Engineer: What surface of the target does the binder cover?

Analyst: Mostly a sheet of strands on a VOC family protein from Roseibium, with hydrophobic side chains bordered by acidic ones. The structures and binding effects we discuss are model predictions, and experiments might show otherwise.

Engineer: The target is: MPIVSLENTITLALSVRDRHASAKWYADNLGFELLYHADEAGWSELQTLTEGVTLGLGEQVEPAPGNMVPVFGIADISSARAALEKAGVKFDGDTETIEGMVSTATFYDPDGNALMLAQDLSK

The starting design, a three-helix minibinder, is: SLEERKKKAFNLYVASVYMLGQAQKNGKSMEEVAERFLKVFKEEFGDLIDVEEVRKNLERIIEARKAQ

The predicted pose of the binder on its target:
């Protein structure tokens, strides 16, 4: 039995050198559908062919290979964090909350790979 | 629609937290990343979210990461 109940939504956050070129590459080669470009923020998002899974592209000058971080949706981030910490999981800083909007938390697996939780607070 | 705007704001906030981590990892300015996202939050979502709360949260994340 899992100690937390993840939702069936994931954003795969990825850093790339050229967001517009990468968005085309994923569309042409994997059939992903562009949802939007937020050019001022340097972020784009694509719907993958897997329901509930999107790909987020963040623009950086020298993105390192292996930079992807999965962001799991969760209904109750406070309860999930408490259970994970009790099990010995390490978190990066405090859970950050924008009231009425979102809470996020970053944690690490035993090998130091980063993962994130995101709770929708807009109801 | 309002729901679409709320979802985009949610996605962009999550993106900002991820991108701060990437900037730090790559030796780039976290402050510059935060300001780019804050401009978008202010200009496109200022009627939906407390932009000053977002600013404080991003600054807190930056300070915590610098202390590591």
């Amino acid at each position: 039995m899992p100690i937390v109940s993840l939702e069936n939504t994931i954003t795969l956050a990825l850093s790339v050198r050229d967001r517009h070129a990468s968005a085309k590459w994923y569309a042409d080669n994997l059939g992903f559908e562009l949802l939007y470009h937020a050019d001022e923020a340097g972020w784009s998002e694509l719907q993958t062919l897997t329901e509930g899974v999107t790909l987020g592209l963040g623009e950086q000058v020298e993105p390192a290979p292996g930079n992807m971080v999965p962001v799991f949706g969760i209904a109750d981030i406070s309860s999930a964090r408490a259970a994970l910490e009790k099990a010995g999981v390490k978190f990066d800083g405090d859970t950050e909350t924008i009231e009425g909007m979102v809470s996020t938390a970053t944690f690490y697996d035993p090998d130091g790979n980063a993962l994130m939780l995101a709770q929708d607070l807009s109801k | 629609s309002l729901e679409e705007r709320k979802k985009k704001a949610f996605n962009l906030y999550v993106a900002s937290v991820y991108m701060l981590g990437q900037a730090q990892k790559n030796g780039k300015s976290m402050e510059e990343v935060a300001e780019r996202f804050l401009k978008v939050f202010k200009e496109e979502f200022g009627d939906l979210i407390d932009v000053e709360e977002v600013r404080k949260n991003l600054e807190r994340i930056i300070e915590a990461r610098k202390a590591q």

For the first round, rate the binder mutations Y13W, M19H and E53R: helps, hurts, or neutral?

Analyst: Hurts badly, by prediction. Binder Tyr13 and Glu53 lie against target Ile98, and binder Met19 against target Trp43. The variant has no reliable placement, so its contacts can't single out a culprit.

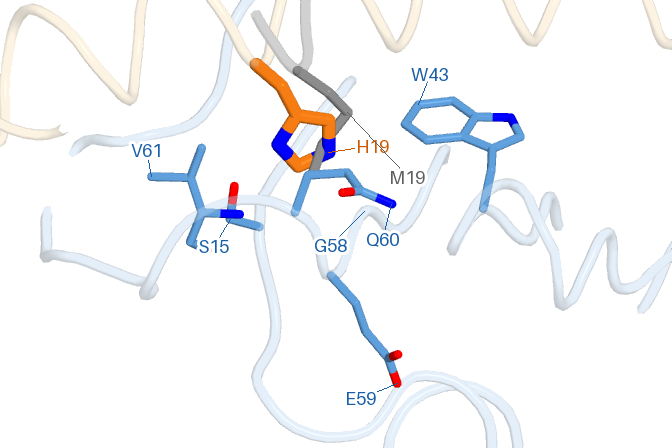
M19H near target Trp43, Gly58 and Gln60, with the old side chain gray, the new one orange and target residues blue. In every panel, a dashed line is a polar contact in that particular model; the discussion ignores those that don't recur across predictions.

Engineer: Tighter or looser binding after E43V and I61N?

Analyst: Neither, really, in the model. Valine removes the binder's charge near target Glu40, and Asn61 adds a hydrogen bond to target Glu96, but binder Arg60 loses its salt bridge there. These may cancel. We keep the starting design.

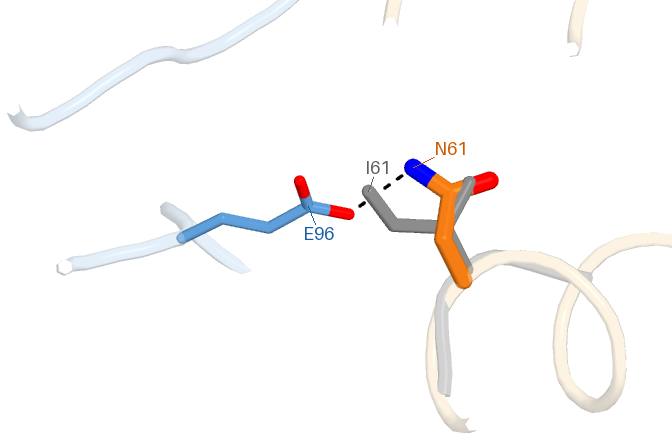
I61N beside target Glu96.

Engineer: Tell me whether A23I and V40I affect binding.

Analyst: They seem to: predicted binding weakens sharply. Binder Ala23 grazes target Gln60, and Val40 rests on target Glu40 and Ala41. Extra bulk may not fit, though no dependable pose emerges to show it.

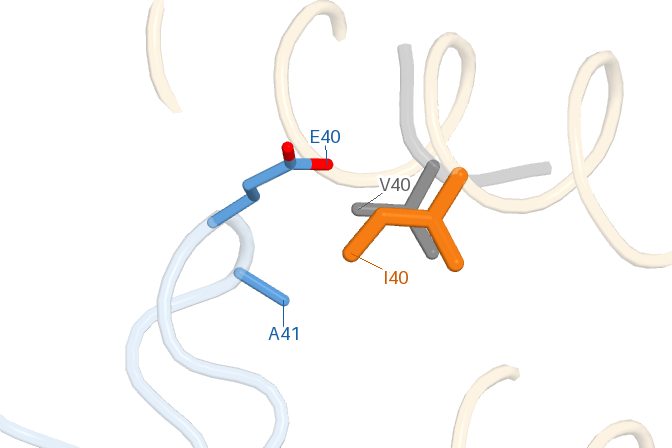
V40I beside target Glu40 and Ala41.

Engineer: How should F10N with V14H rank against the working design?

Analyst: Far below it, as computed. In the first helix, binder Phe10 covers target Val102 and Ala118, while Val14 meets target Val71. Polar replacements plausibly suit this greasy patch poorly, and the variant can't be placed confidently.

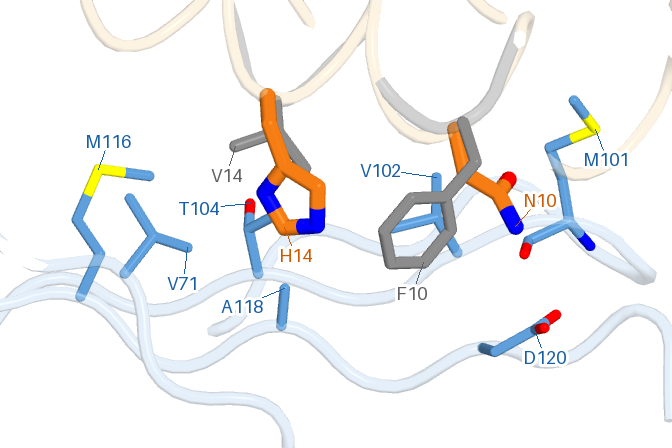
F10N and V14H laid onto the earlier pose, near target Val71, Val102 and Ala118.

Engineer: Are Q22F, K25A and R60K neutral together?

Analyst: No, they're predicted to be very detrimental. Binder Phe22 packs against target Ser15, Gln60, Pro63 and Asn67, more closely than glutamine does. Ala25 gives up a glancing contact, and Lys60 touches target Glu96 without arginine's salt bridge. Added packing evidently guarantees nothing.

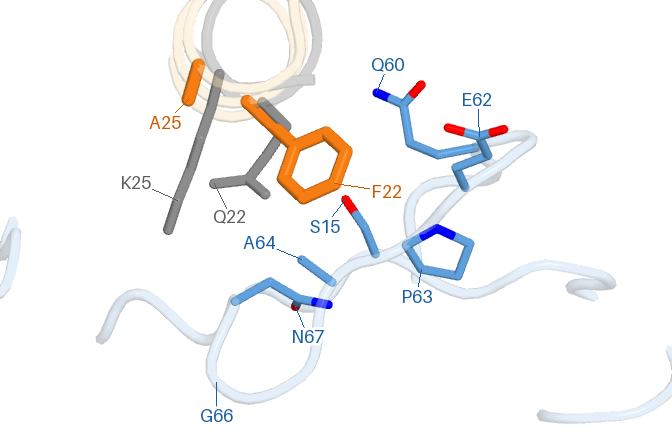
Q22F and K25A near target Ser15, Gln60, Pro63 and Asn67.

Engineer: Does binding get worse or better with F10W and Q68R?

Analyst: Better, the model suggests. Binder Trp10 keeps phenylalanine's partners. At the binder's tail, Arg68 turns a hydrogen bond with target Asp92 into a salt bridge, a sensible pairing at an acidic edge. Either mutation could be responsible, and both enter the working design.

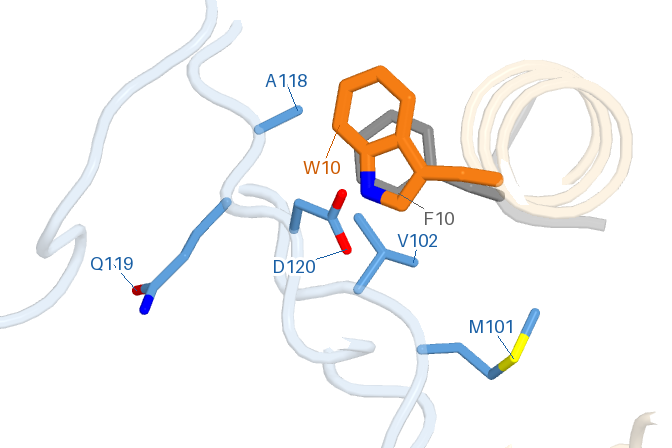
F10W against target Val102, Ala118, Gln119 and Asp120.

Engineer: Do G21R and N57S help or hurt?

Analyst: They hurt greatly, by prediction, and the binder shifts. Its position 57 leaves target Ile98 for Glu40 and Ala41, while Arg21 reaches target Thr9, where glycine has no steady partner. Losing the Ile98 contact may unsettle the third helix.

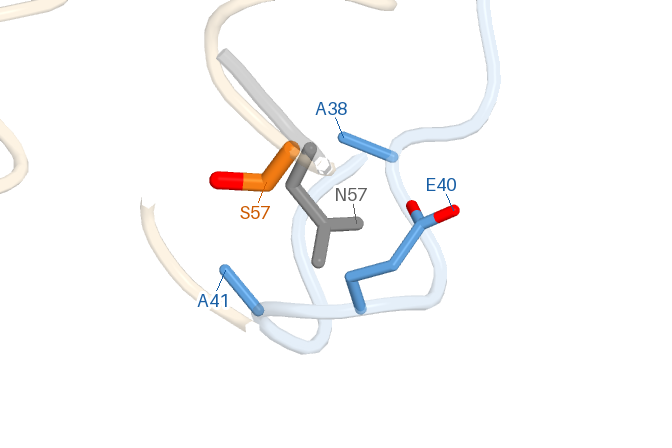
N57S near target Ala38, Glu40 and Ala41, with the old binder laid onto the new pose.

Engineer: Tighter or looser with G21R, Q22E and E43K?

Analyst: Neither, as modelled. Binder Arg21 now forms a salt bridge with target Asp92, packs against Thr106 and hydrogen-bonds to Tyr108. However, binder Glu22 loses glutamine's hydrogen bond to target Ser15, and Lys43 only brushes target Glu40. Gains may offset losses, and the working design stands.

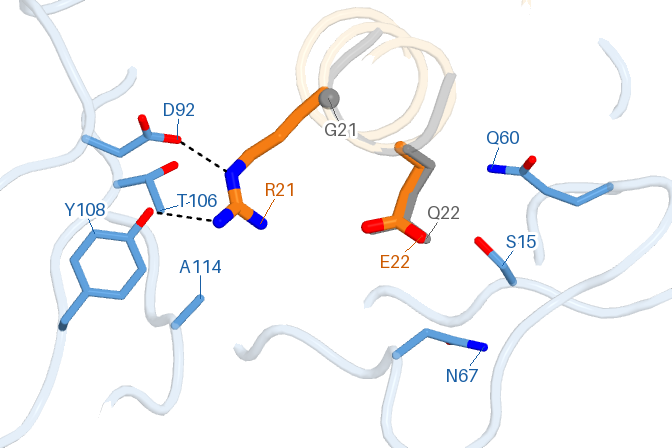
G21R and Q22E near target Ser15, Asp92, Thr106 and Tyr108.

Engineer: Do Y18W and R68Q affect binding?

Analyst: They seem to: computed binding is much weaker, and the pose moves. Binder Tyr18 packs among target Ala13, Leu14, Trp43 and Val69 and hydrogen-bonds to Ser15 and Asn67. Tryptophan still packs but, lacking the hydroxyl, loses those bonds. Binder Gln68 also drops the bridge to target Asp92.

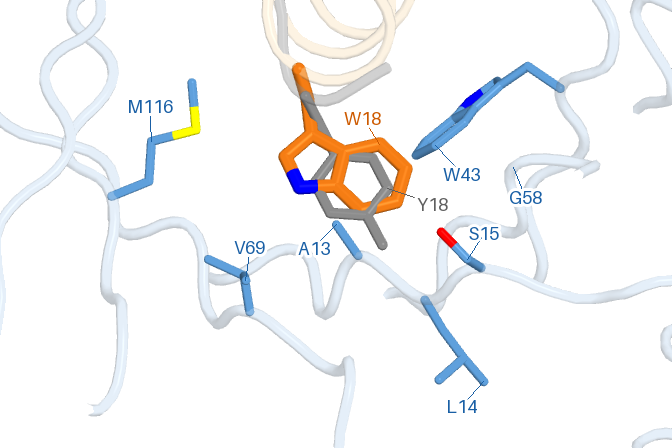
Y18W among target Ala13, Leu14, Ser15 and Trp43.

Engineer: Where does V14T with R68K rank?

Analyst: Far below the working design, in the predictions. Binder Thr14 still meets target Val71, and Lys68 still pairs with target Asp92, though binder Arg65 loses its bridge to target Glu96. Burying threonine's hydroxyl may be costly, but the contacts hardly explain so large a drop.

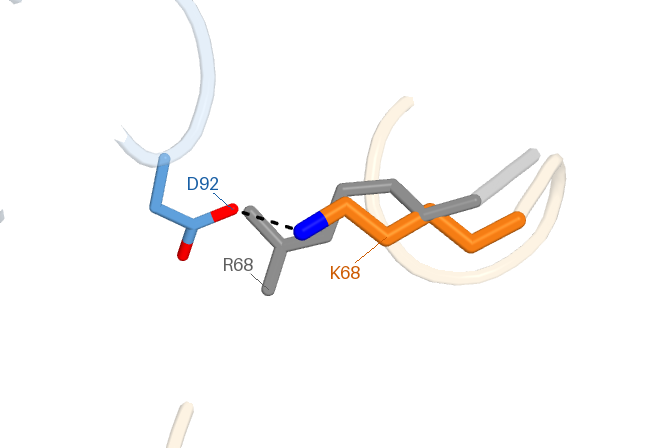
R68K beside target Asp92, with the old binder laid onto the new pose.

Engineer: Is the combination of Y13L, R36K and R68Q neutral?

Analyst: No, it's predicted to be beneficial. Binder Leu13 contacts target Ile98 and Met101, where tyrosine contacts Ile98 and Val102. Binder Lys36 loses a hydrogen bond to target Glu40's backbone, and Gln68 gives up the bridge to target Asp92. Perhaps leucine fits this hydrophobic patch better, though it isn't tested alone. All three carry forward.

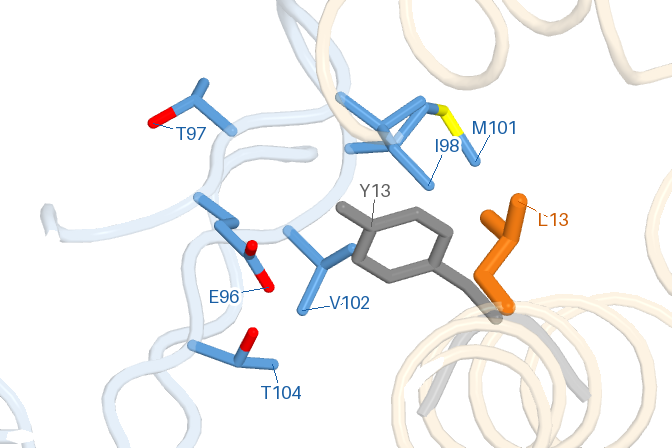
Y13L near target Ile98, Met101 and Val102.

Engineer: Worse or better with A15G, N57M and L58F?

Analyst: Much worse, the model suggests. Binder Gly15 lacks the methyl that rests on target Trp43, and glycine can loosen a helix. Binder Met57 keeps contact with target Ile98, but Phe58 loses leucine's hold on it. Either lost contact could matter.

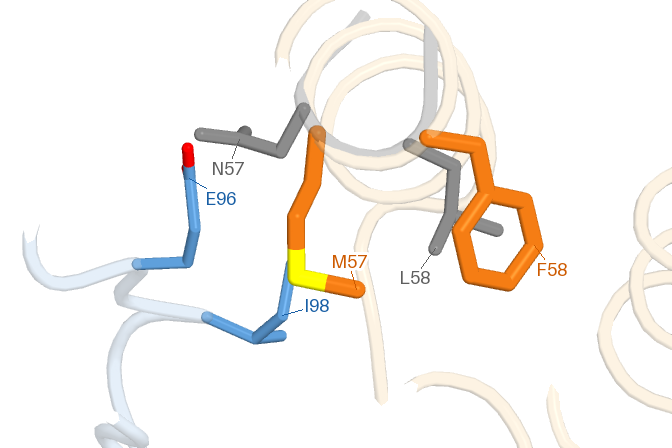
N57M and L58F near target Glu96 and Ile98, with the old binder laid onto the new pose.

Engineer: Rate W10F with G21R.

Analyst: Helps, by prediction. Binder Phe10 loses tryptophan's hydrogen bond to target Met101's backbone but still covers Val102 and Ala118. Binder Arg21 again reaches target Asp92, Thr106 and Tyr108, which glycine cannot. That looks useful, though its mixed history suggests the accompanying mutations matter. Both join the working design.

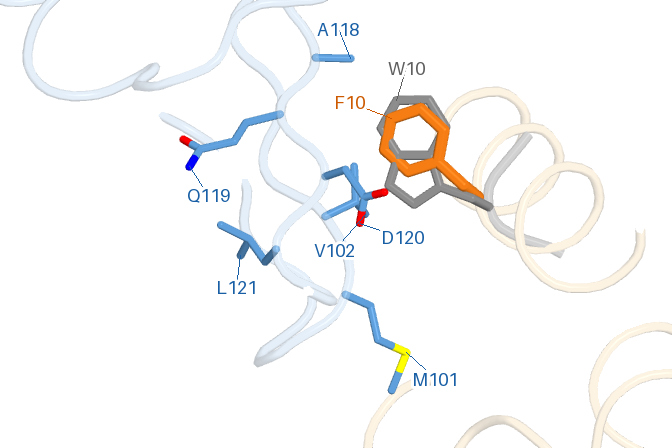
W10F near target Met101, Val102, Ala118 and Asp120.

Engineer: Tighter or looser after A15V and Y18K?

Analyst: Looser, as computed. Binder Val15 keeps alanine's contact with target Trp43. Binder Lys18 loses tyrosine's packing on that ring and its hydrogen bonds to target Ser15 and Asn67. As with tryptophan, the missing bonds are a plausible cause.

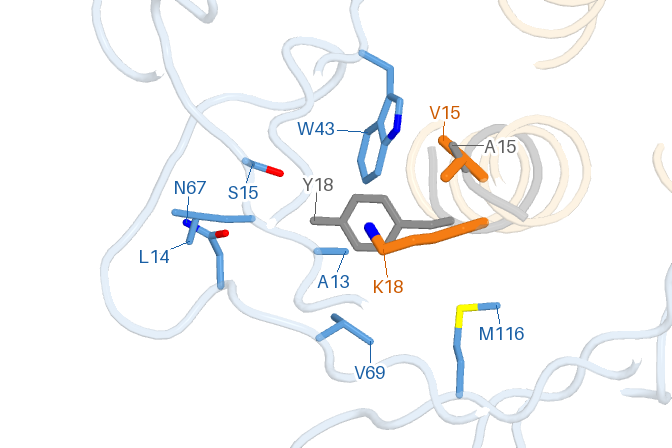
Y18K and A15V near target Ser15, Trp43, Asn67 and Val69.

Engineer: Do K8R and R65W affect binding?

Analyst: They seem to: modelled binding weakens. Binder Arg8 rests on target Tyr36 as lysine does. Binder Trp65 hydrogen-bonds to target Glu96 but forfeits arginine's salt bridges to it and Asp92, and binder Arg21 loses target Thr106 and Tyr108. This acidic edge probably prefers a positive charge.

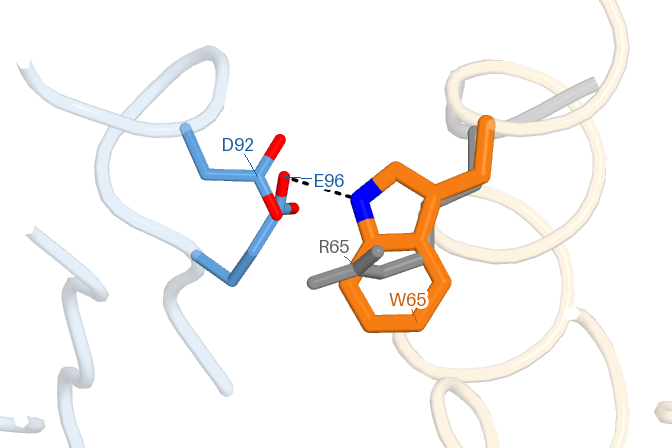
R65W beside target Asp92 and Glu96.

Engineer: How should F10S with E43D rank?

Analyst: Far below the working design, by prediction, with no trustworthy pose. Serine removes the binder's ring from target Val102 and Ala118, while aspartate retains the negative charge near target Glu40. The lost ring is the likelier cause.

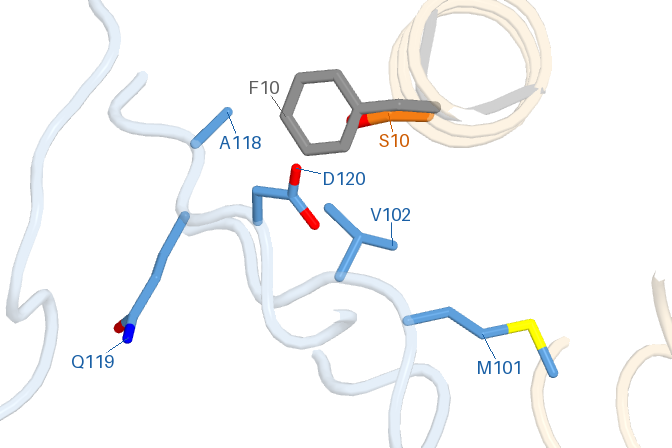
F10S laid onto the earlier pose, near target Val102, Ala118 and Asp120.

Engineer: Which design comes out best overall?

Analyst: The one from round thirteen, which differs from the start by Y13L, G21R and R36K. It is predicted to bind far better, with a confidently modelled interface. Its sequence is: SLEERKKKAFNLLVASVYMLRQAQKNGKSMEEVAEKFLKVFKEEFGDLIDVEEVRKNLERIIEARKAQ

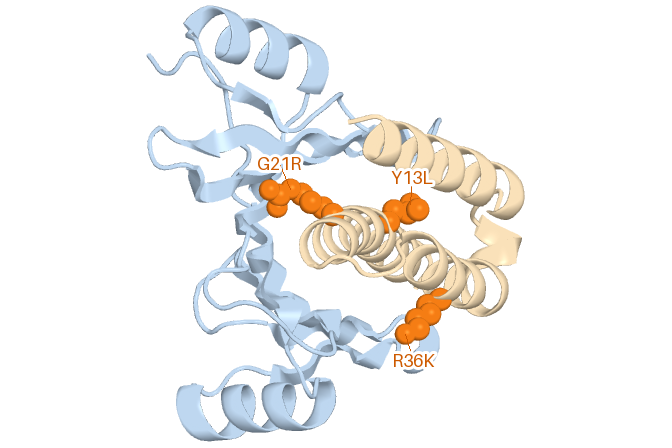
The final complex, with the target pale blue, the binder pale orange and side chains that differ from the start as orange spheres.

Engineer: What does this target want from a binder?

Analyst: The predictions favor a first helix with an aromatic ring at 10 over target Val102 and Ala118, leucine at 13 against Ile98 and Met101, and valine at 14. They favor alanine at 15 on target Trp43, and tyrosine at 18, combining packing with hydrogen bonds to Ser15 and Asn67. Arginines at binder positions 21 and 65 suit the acidic edge at target Asp92 and Glu96, while one at 68 appears dispensable.

Since mutations come in groups, each preference is an inference. Still, the predictions argue against polar side chains at binder positions 10 and 14, replacing its Tyr18, and loosening the third helix's hold on target Ile98.